Biochemist: A phenylalanine stands out on the strand where our 91-residue minibinder meets its target, nickel-responsive regulator 1.

The target sequence is: MPIVSISITSELLKEMNNLEKSEGFSGRSDLIRAGVRELINLKQERTSLTGELQSILIITHEEGKEQSVTKIKHGFDNIIQSHMHFKLGDKKCLELFVLHGQASNISDLVKQFQISDSMDKIKLITA

The starting binder is: GKRREYLSYKELKEPLNYRGRRFLLVADAYKYVDSNFYDFEVYLIDENGKEIDDFSWHARVRIDNPEEVRAKYAELIRLAIEMKELVEKLQ

Predicted starting complex, target first:
């Protein structure tokens, strides 16, 4: 089993320790493996899409990150049929997109939100 | 070439009480002159006429028969009210 060393911020380390305790992981390595597996699964889901699709994309983010959403949304207007924005309370917002278009364009949009530092949760629902 | 212009239709406004305050739910509709796609923008204004960002909805809808635009507009307003109420229950 290969061993790797990583550098992380003290803020992230604090969150990792909290998450390890609350979710019952057996150690830091188990937490990291689970997180990487989840990212692999998310990539597989978006890249498995083919053809022309209808889908719903749901994202959540902190208040004040609306410009990041607008910036990412730019350039994808041709696949966005609808976009709803709600304030949820507790300084959180929800964005809901109804998408219709080629899978490659939908996958690219989802990827842009996934790699953004500004989003909390991202979920794609295909029809 | 010429730039296409949005055609703004007179919006329908629906009064709404939200968290103890009175708002208007407003919807505007636009299209480029040569397009069958209509852009509907739904938002809230407060009692002072200022837009607020608690809720907004943009929908791009294909409408081939222009006589159907007002009916679609009324439908979208009704749906916007229902969606806002549903989101409030999630809090």
């Amino acid at each position: 089993m290969p061993i790797v060393s990583i550098s992380i911020t003290s803020e992230l380390l604090k969150e990792m320790n909290n998450l390890e305790k609350s979710e019952g992981f057996s150690g830091r390595s188990d937490l990291i493996r689970a997180g990487v597996r989840e990212l692999i699964n998310l990539k597989q889901e978006r890249t498995s899409l083919t053809g022309e699709l209808q889908s719903i994309l749901i994202i959540t983010h902190e208040e004040g990150k609306e410009q990041s959403v607008t910036k990412i949304k730019h350039g994808f207007d041709n696949i966005i049929q609808s976009h709803m924005h709600f304030k949820l309370g507790d300084k959180k917002c929800l964005e809901l997109f109804v998408l219709h278009g080629q899978a490659s364009n939908i996958s690219d949009l989802v990827k842009q939100f996934q790699i953004s530092d500004s989003m909390d949760k991202i979920k794609l629902i295909t029809a | 070439g010429k730039r296409r212009e949005y055609l703004s239709y007179k919006e329908l406004k629906e009064p709404l009480n939200y968290r103890g305050r009175r708002f208007l739910l407003v919807a505007d509709a636009y299209k480029y002159v040569d397009s069958n796609f209509y852009d509907f923008e739904v938002y809230l204004i407060d009692e002072n006429g200022k837009e607020i960002d608690d809720f907004s909805w943009h929908a791009r809808v294909r409408i081939d028969n222009p006589e159907e635009v007002r009916a679609k507009y009324a439908e979208l307003i009704r749906l916007a009210i229902e969606m806002k109420e549903l989101v409030e229950k999630l809090q």

How do they fit together?

Structural biologist: All the structures and binding outcomes here are computed predictions, with no measurement behind them. Binder D54, S56, H58 and R60 pair backbone to backbone with target K87, H85, H83 and Q81, respectively. Binder F55 and V87 rest against that phenylalanine, target F86, while binder W57 and M83 meet target M84. Binder D53 and D54 form salt bridges with target K87. Each edit changes the binder and is judged against the parent sequence, the best design so far.

Biochemist: Does the E11S mutant retain, exceed or fall short of the parent sequence's predicted binding?

Structural biologist: It is predicted to retain it. Neither glutamate nor serine at this loop position makes a lasting contact with the target, which probably explains the indifference. The edit is not kept.

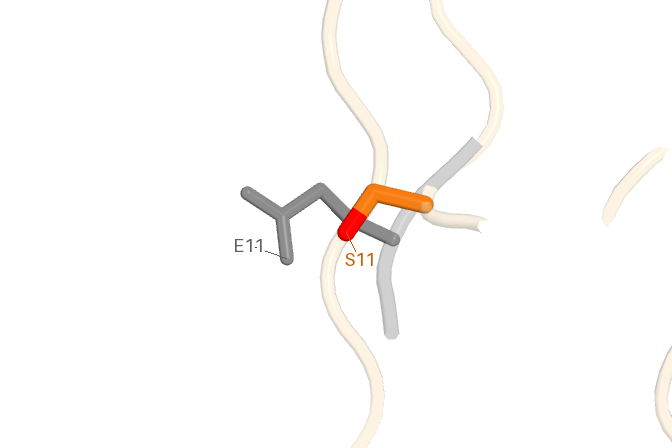
Binder edit E11S, with the old side chain gray and the new one orange; target residues, blue in other close-ups, are too distant to appear. Here and below, any dashes link polar atoms that lie close in one sampled model; a bond that most other predictions lack is treated as absent in the text.

Biochemist: What verdict would you give F55Q?

Structural biologist: Very unfavorable; predicted binding drops sharply. F55, on the binder's pairing strand, lies against target F86, and the mutant has no reliable docked position. Polar glutamine is probably a poor substitute for a ring covering a hydrophobic neighbor.

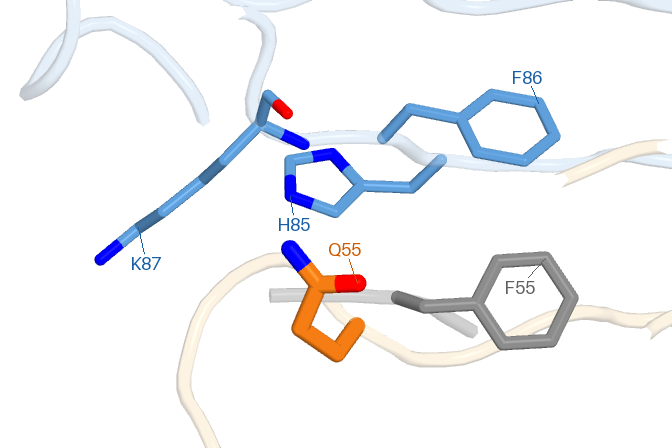
F55Q overlaid on the parent sequence's pose, beside target H85, F86 and K87.

Biochemist: Does R60D weaken binding?

Structural biologist: Yes, in the prediction it does. Binder R60 pairs with target Q81 at one end of the strand, whereas the mutant's placement is uncertain. Aspartate reverses the charge and generally suits strands poorly, so either property could contribute.

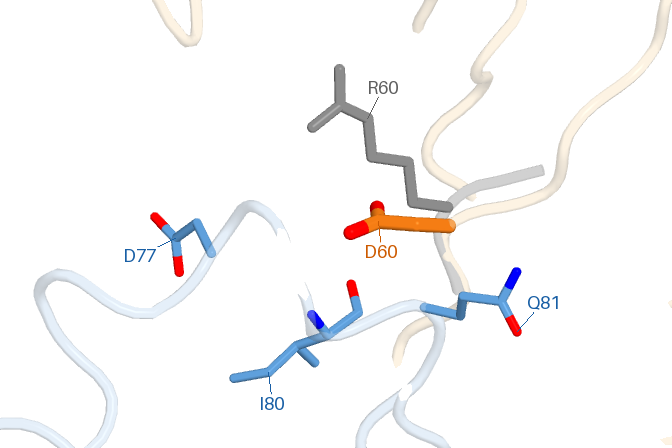
R60D overlaid on the parent sequence's pose, near target D77, I80 and Q81.

Biochemist: What's the binding verdict on S56Q/W57Y?

Structural biologist: Unfavorable: weaker predicted binding. In the middle of the strand, binder S56 pairs with target H85, while binder W57 hydrogen-bonds to target S82 and covers target M84. The mutant has no dependable pose. Tyrosine may not reproduce tryptophan's fit, or the longer glutamine may interfere; the two effects can't be separated.

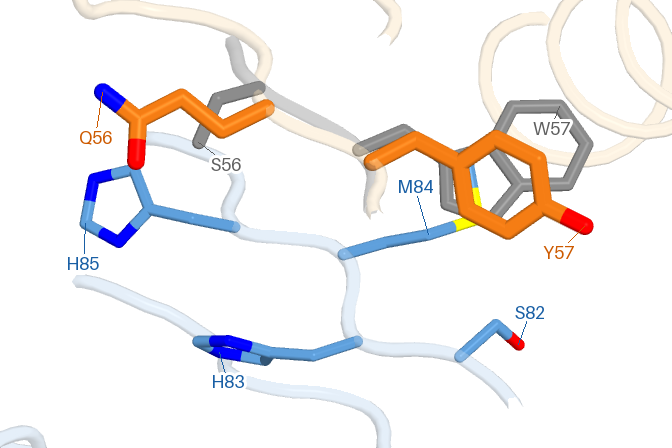
S56Q/W57Y beside target S82, H83, M84 and H85.

Biochemist: Does R60H match, exceed or fall short of the parent sequence?

Structural biologist: Its computed binding falls short. As with aspartate, the mutant cannot be placed with confidence, so negative charge cannot explain both losses. Arginine may support the strand pairing better, though its backbone contact with target Q81 doesn't reveal why. The starting binder is still the parent sequence.

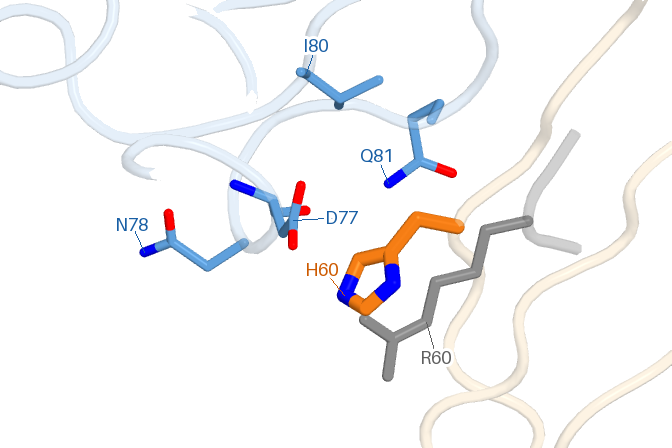
R60H near target D77, N78, I80 and Q81.

Biochemist: How would you judge A59H?

Structural biologist: Very favorable; predicted binding rises a great deal. Binder A59, on the pairing strand, only grazes target Q81 and S82. Histidine reaches far enough to hydrogen-bond to S82, although binder H58 loses its backbone hydrogen bond to that serine. A larger side chain with a polar ring seems to suit the small polar residue opposite. This mutant becomes the parent sequence.

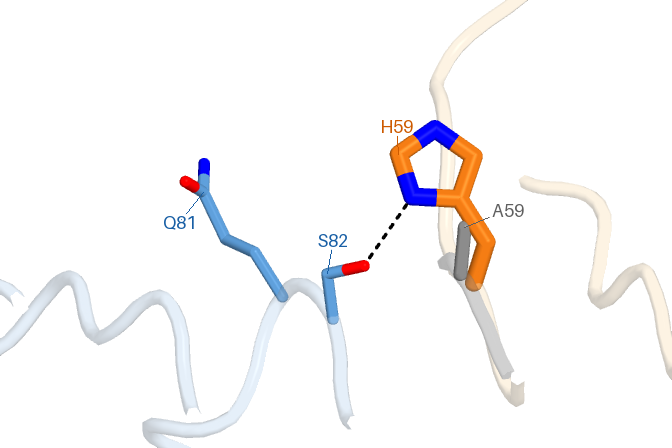
A59H beside target Q81 and S82.

Biochemist: Does F55L weaken binding?

Structural biologist: Yes, it is expected to. Leucine still touches target F86, but it offers less surface than phenylalanine and no aromatic face, which may make for a looser fit. Farther along the strand, a hydrogen bond from binder H58 to target K73 also disappears.

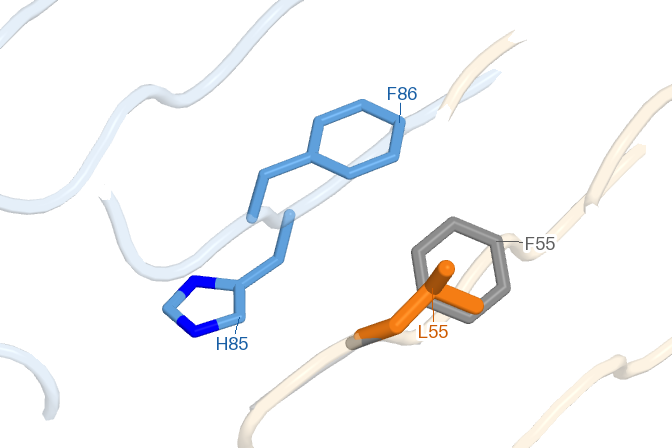
F55L beside target H85 and F86.

Biochemist: What's the verdict on D54Q/W57L?

Structural biologist: Unfavorable: modelled binding is weaker. In the loop before the strand, binder Q54 keeps the backbone pairing with target K87 but trades the salt bridge and packing for another hydrogen bond to its backbone. Binder L57 still meets target M84, but cannot hydrogen-bond to target S82.

Binder D53 also loses its salt bridge, and H58 its bond to target K73. New contacts from binder D53 to target H85 and from binder H59 to target Q81 apparently don't compensate. Either edit could be responsible.

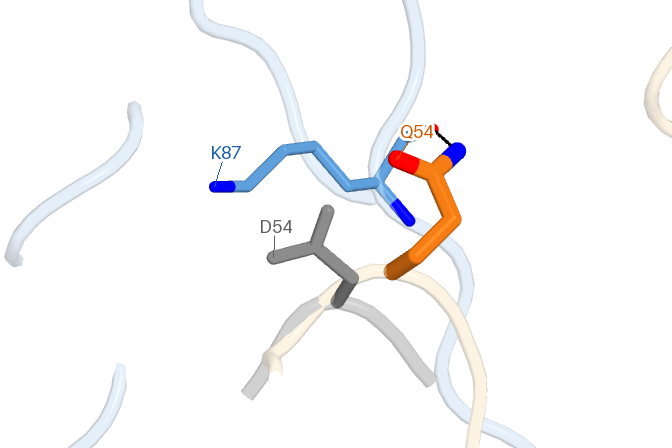
The D54Q edit of D54Q/W57L, beside target K87.

Biochemist: Does D54W retain, exceed or fall short of the parent sequence's predicted binding?

Structural biologist: It falls far short in the prediction. Binder D54 offers target K87 backbone pairing, packing and an opposite charge. With tryptophan there, no convincing complex emerges. The edit removes the charge and may crowd the loop where it enters the strand.

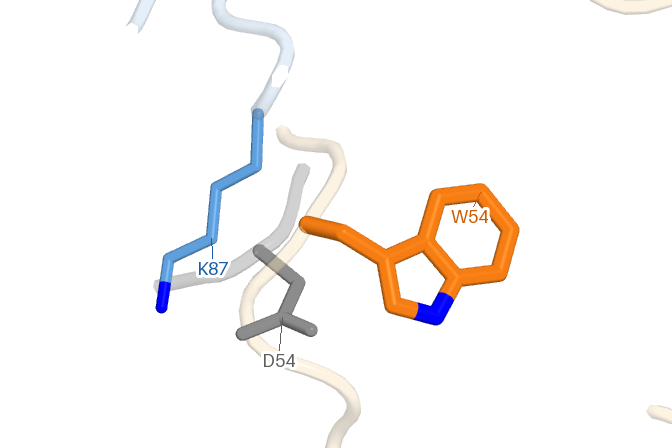
D54W beside target K87.

Biochemist: What verdict would you give W57S/H59Y?

Structural biologist: Strongly unfavorable; computed binding goes down steeply. Binder W57 and H59 both hydrogen-bond to target S82, and W57 also covers target M84. With both replaced, the docking is unreliable. Serine may be too polar for the methionine, and tyrosine too long to mimic histidine, but neither is tested alone.

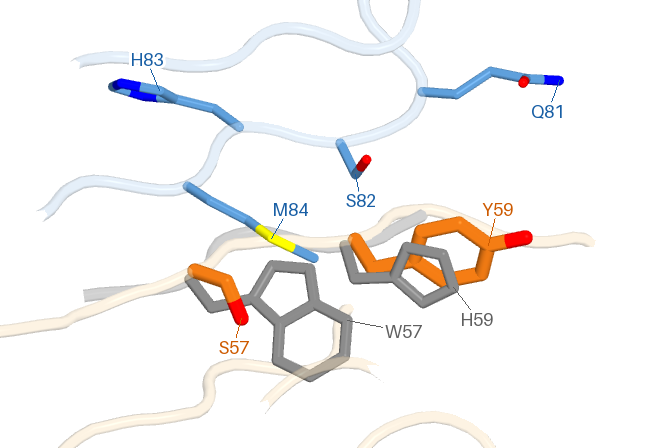
W57S/H59Y beside target Q81, S82, H83 and M84.

Biochemist: Does F55Y weaken binding?

Structural biologist: Yes, according to the prediction. The tyrosine ring still lies against target F86. Binder H59 gains packing against target S82, while binder H58 loses its bond to target K73. The added hydroxyl may be unwelcome in a hydrophobic patch, though the contacts don't settle that.

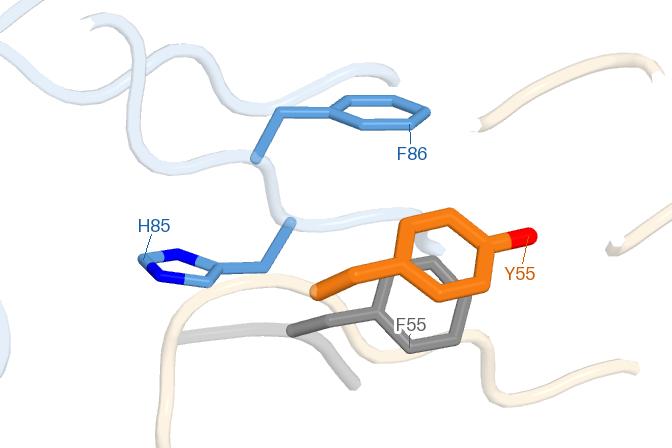
F55Y beside target H85 and F86.

Biochemist: What's the binding verdict on R19V/V87T?

Structural biologist: Indifferent: no real change is predicted. Binder R19, in a loop, only brushes target K87, and valine there makes no lasting contact. On the binder's helix, T87 meets target F86 as the similarly shaped valine does. Both salt bridges to target K87 vanish, while binder D53 swaps its backbone hydrogen bond to target H85 for a side-chain bond and packing. Those bridges therefore seem replaceable in this setting. Neither edit is kept.

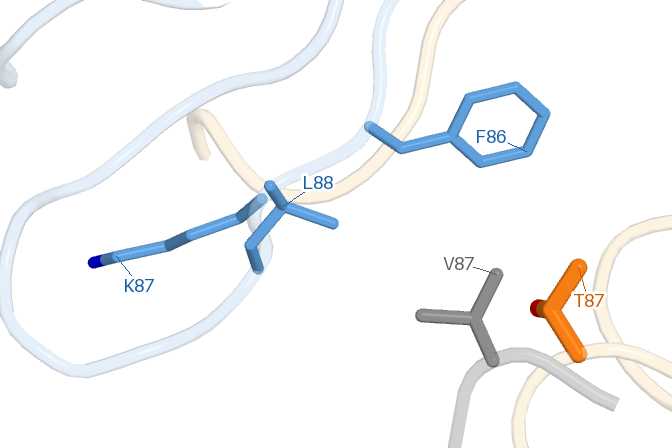
The V87T edit of R19V/V87T, near target F86, K87 and L88.

Biochemist: Does F55T/Q91R match, exceed or fall short of the parent sequence?

Structural biologist: Its expected binding falls far short. Binder F55 covers target F86, whereas Q91, at the binder's end, only skims target L88 and G89. The mutant has no trustworthy pose. Given the other replacements of F55, I suspect the small, polar threonine, but the arginine may contribute.

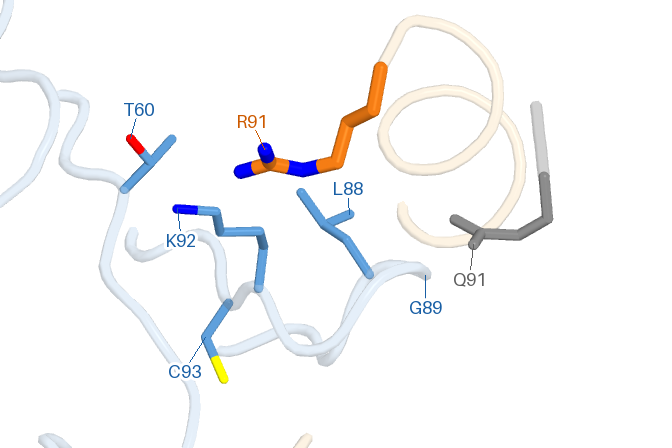
The Q91R edit of F55T/Q91R overlaid on the parent sequence's pose, near target T60, L88, G89, K92 and C93.

Biochemist: How would you judge D54E/F55I?

Structural biologist: Unfavorable; predicted binding goes down. Binder E54 keeps the backbone pairing and packing with target K87 but loses the salt bridge. Binder I55 still touches target F86, and binder K84 gains contacts with F86 and the backbone of target K87. Isoleucine may share leucine's shortcomings as a substitute for the ring, though this mutant doesn't isolate it.

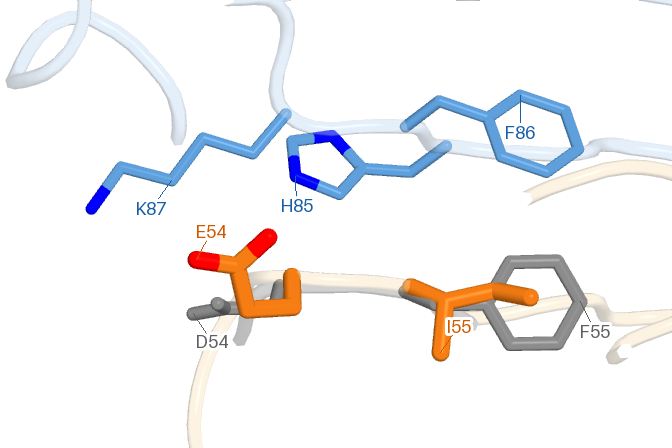
D54E/F55I beside target H85, F86 and K87.

Biochemist: Does Y6R/W57A weaken binding?

Structural biologist: No, it is predicted to strengthen it. Binder position 6, on another strand, makes no lasting target contact before or after. Binder A57 still meets target M84, and L79 from the binder's helix now joins it. The hydrogen bonds from binder W57 to target S82 and from binder H58 to target K73 are lost.

Removing the bulky tryptophan may let the helix close against the methionine, although Y6R could help indirectly. Both edits join A59H in the parent sequence.

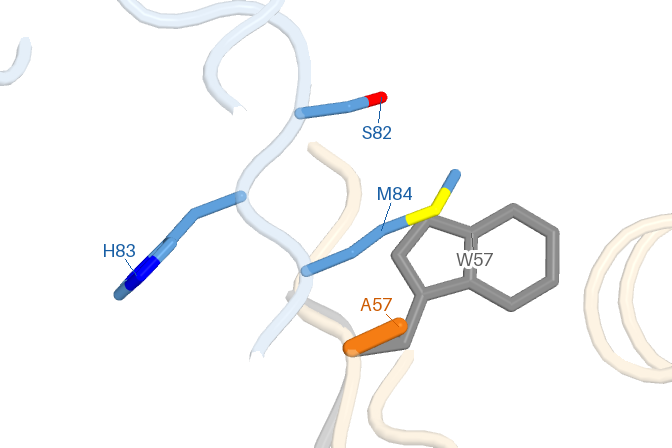
The W57A edit of Y6R/W57A, beside target S82, H83 and M84.

Biochemist: Does D54E alone retain, exceed or fall short of the parent sequence's predicted binding?

Structural biologist: It is computed to retain it. Glutamate keeps the backbone pairing with target K87 and lies against that lysine, but neither it nor binder D53 forms a salt bridge. D53 instead gains a hydrogen bond and packing with target H85, which may compensate. This points toward F55I as the trouble in D54E/F55I, though the parent sequence has changed since. D54 stays.

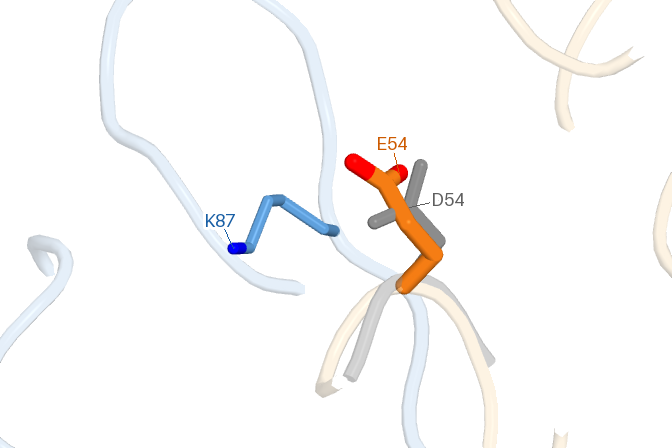
D54E beside target K87.

Biochemist: What's the binding verdict on K84L?

Structural biologist: Favorable: stronger predicted binding. K84, on the binder's helix, hardly reaches target F86, whereas leucine settles against the ring. Replacing a charged side chain with a hydrophobic one probably improves the enclosure around it. Binder R19 also gains hydrogen bonds to the backbone of target K87 and L88, while binder Q91 loses its packing against L88. The edit is carried forward.

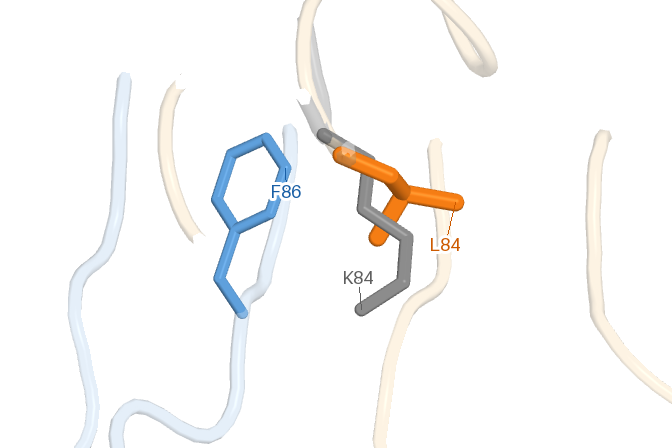
K84L beside target F86.

Biochemist: What verdict would you give D54Q/H59Q?

Structural biologist: Very unfavorable; modelled binding drops sharply. Binder H59 hydrogen-bonds to target S82 and rests against it, but glutamine only grazes target Q81 and S82. Binder Q54 keeps its backbone pairing with target K87, again exchanging the salt bridge and packing for a bond to that backbone. Binder D53 gives up its salt bridge for contacts with target H85, and binder R19 loses its bond to target L88. The large gain from A59H suggests that losing histidine matters, but D54Q may share the blame.

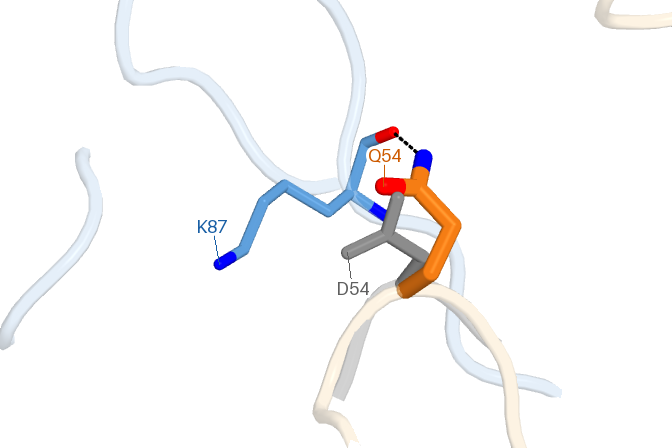
The D54Q edit of D54Q/H59Q, beside target K87.

Biochemist: Which design is best overall?

Structural biologist: The one carrying Y6R/W57A/A59H/K84L. Its predicted binding is far better than the starting binder's, and its interface is modelled with confidence.

Its sequence is: GKRRERLSYKELKEPLNYRGRRFLLVADAYKYVDSNFYDFEVYLIDENGKEIDDFSAHHRVRIDNPEEVRAKYAELIRLAIEMLELVEKLQ

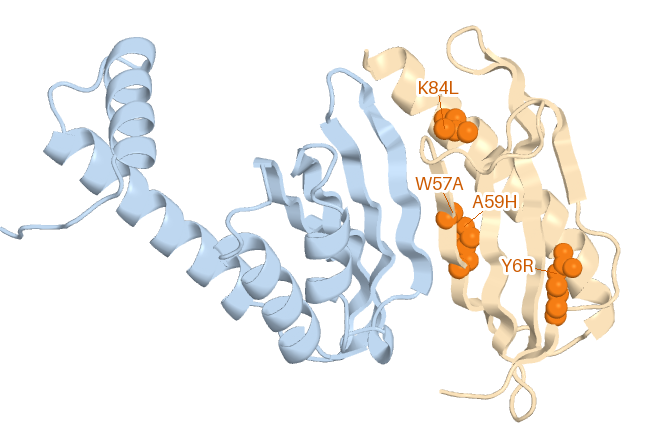
The final complex, with the target pale blue, the binder pale orange and the side chains that differ from the start shown as orange spheres.

Biochemist: So what does this target want from a binder?

Structural biologist: The predictions favor a strand that pairs with target Q81, H83, H85 and K87, backed by a helix that covers the hydrophobic side chains between them. Target F86 is best served by phenylalanine at binder position 55, together with binder M83, L84 and V87. Target M84 appears to suit a small nonpolar residue at binder position 57, with binder L79 alongside. Target S82 favors histidine at binder position 59.

At the ends of the pairing, the predictions favor arginine at binder position 60 and an acidic residue at 54, although the salt bridge itself seems dispensable. They argue against aspartate or histidine at 60, tryptophan at 54, giving up H59, and replacing F55, even with something as similar as leucine or tyrosine.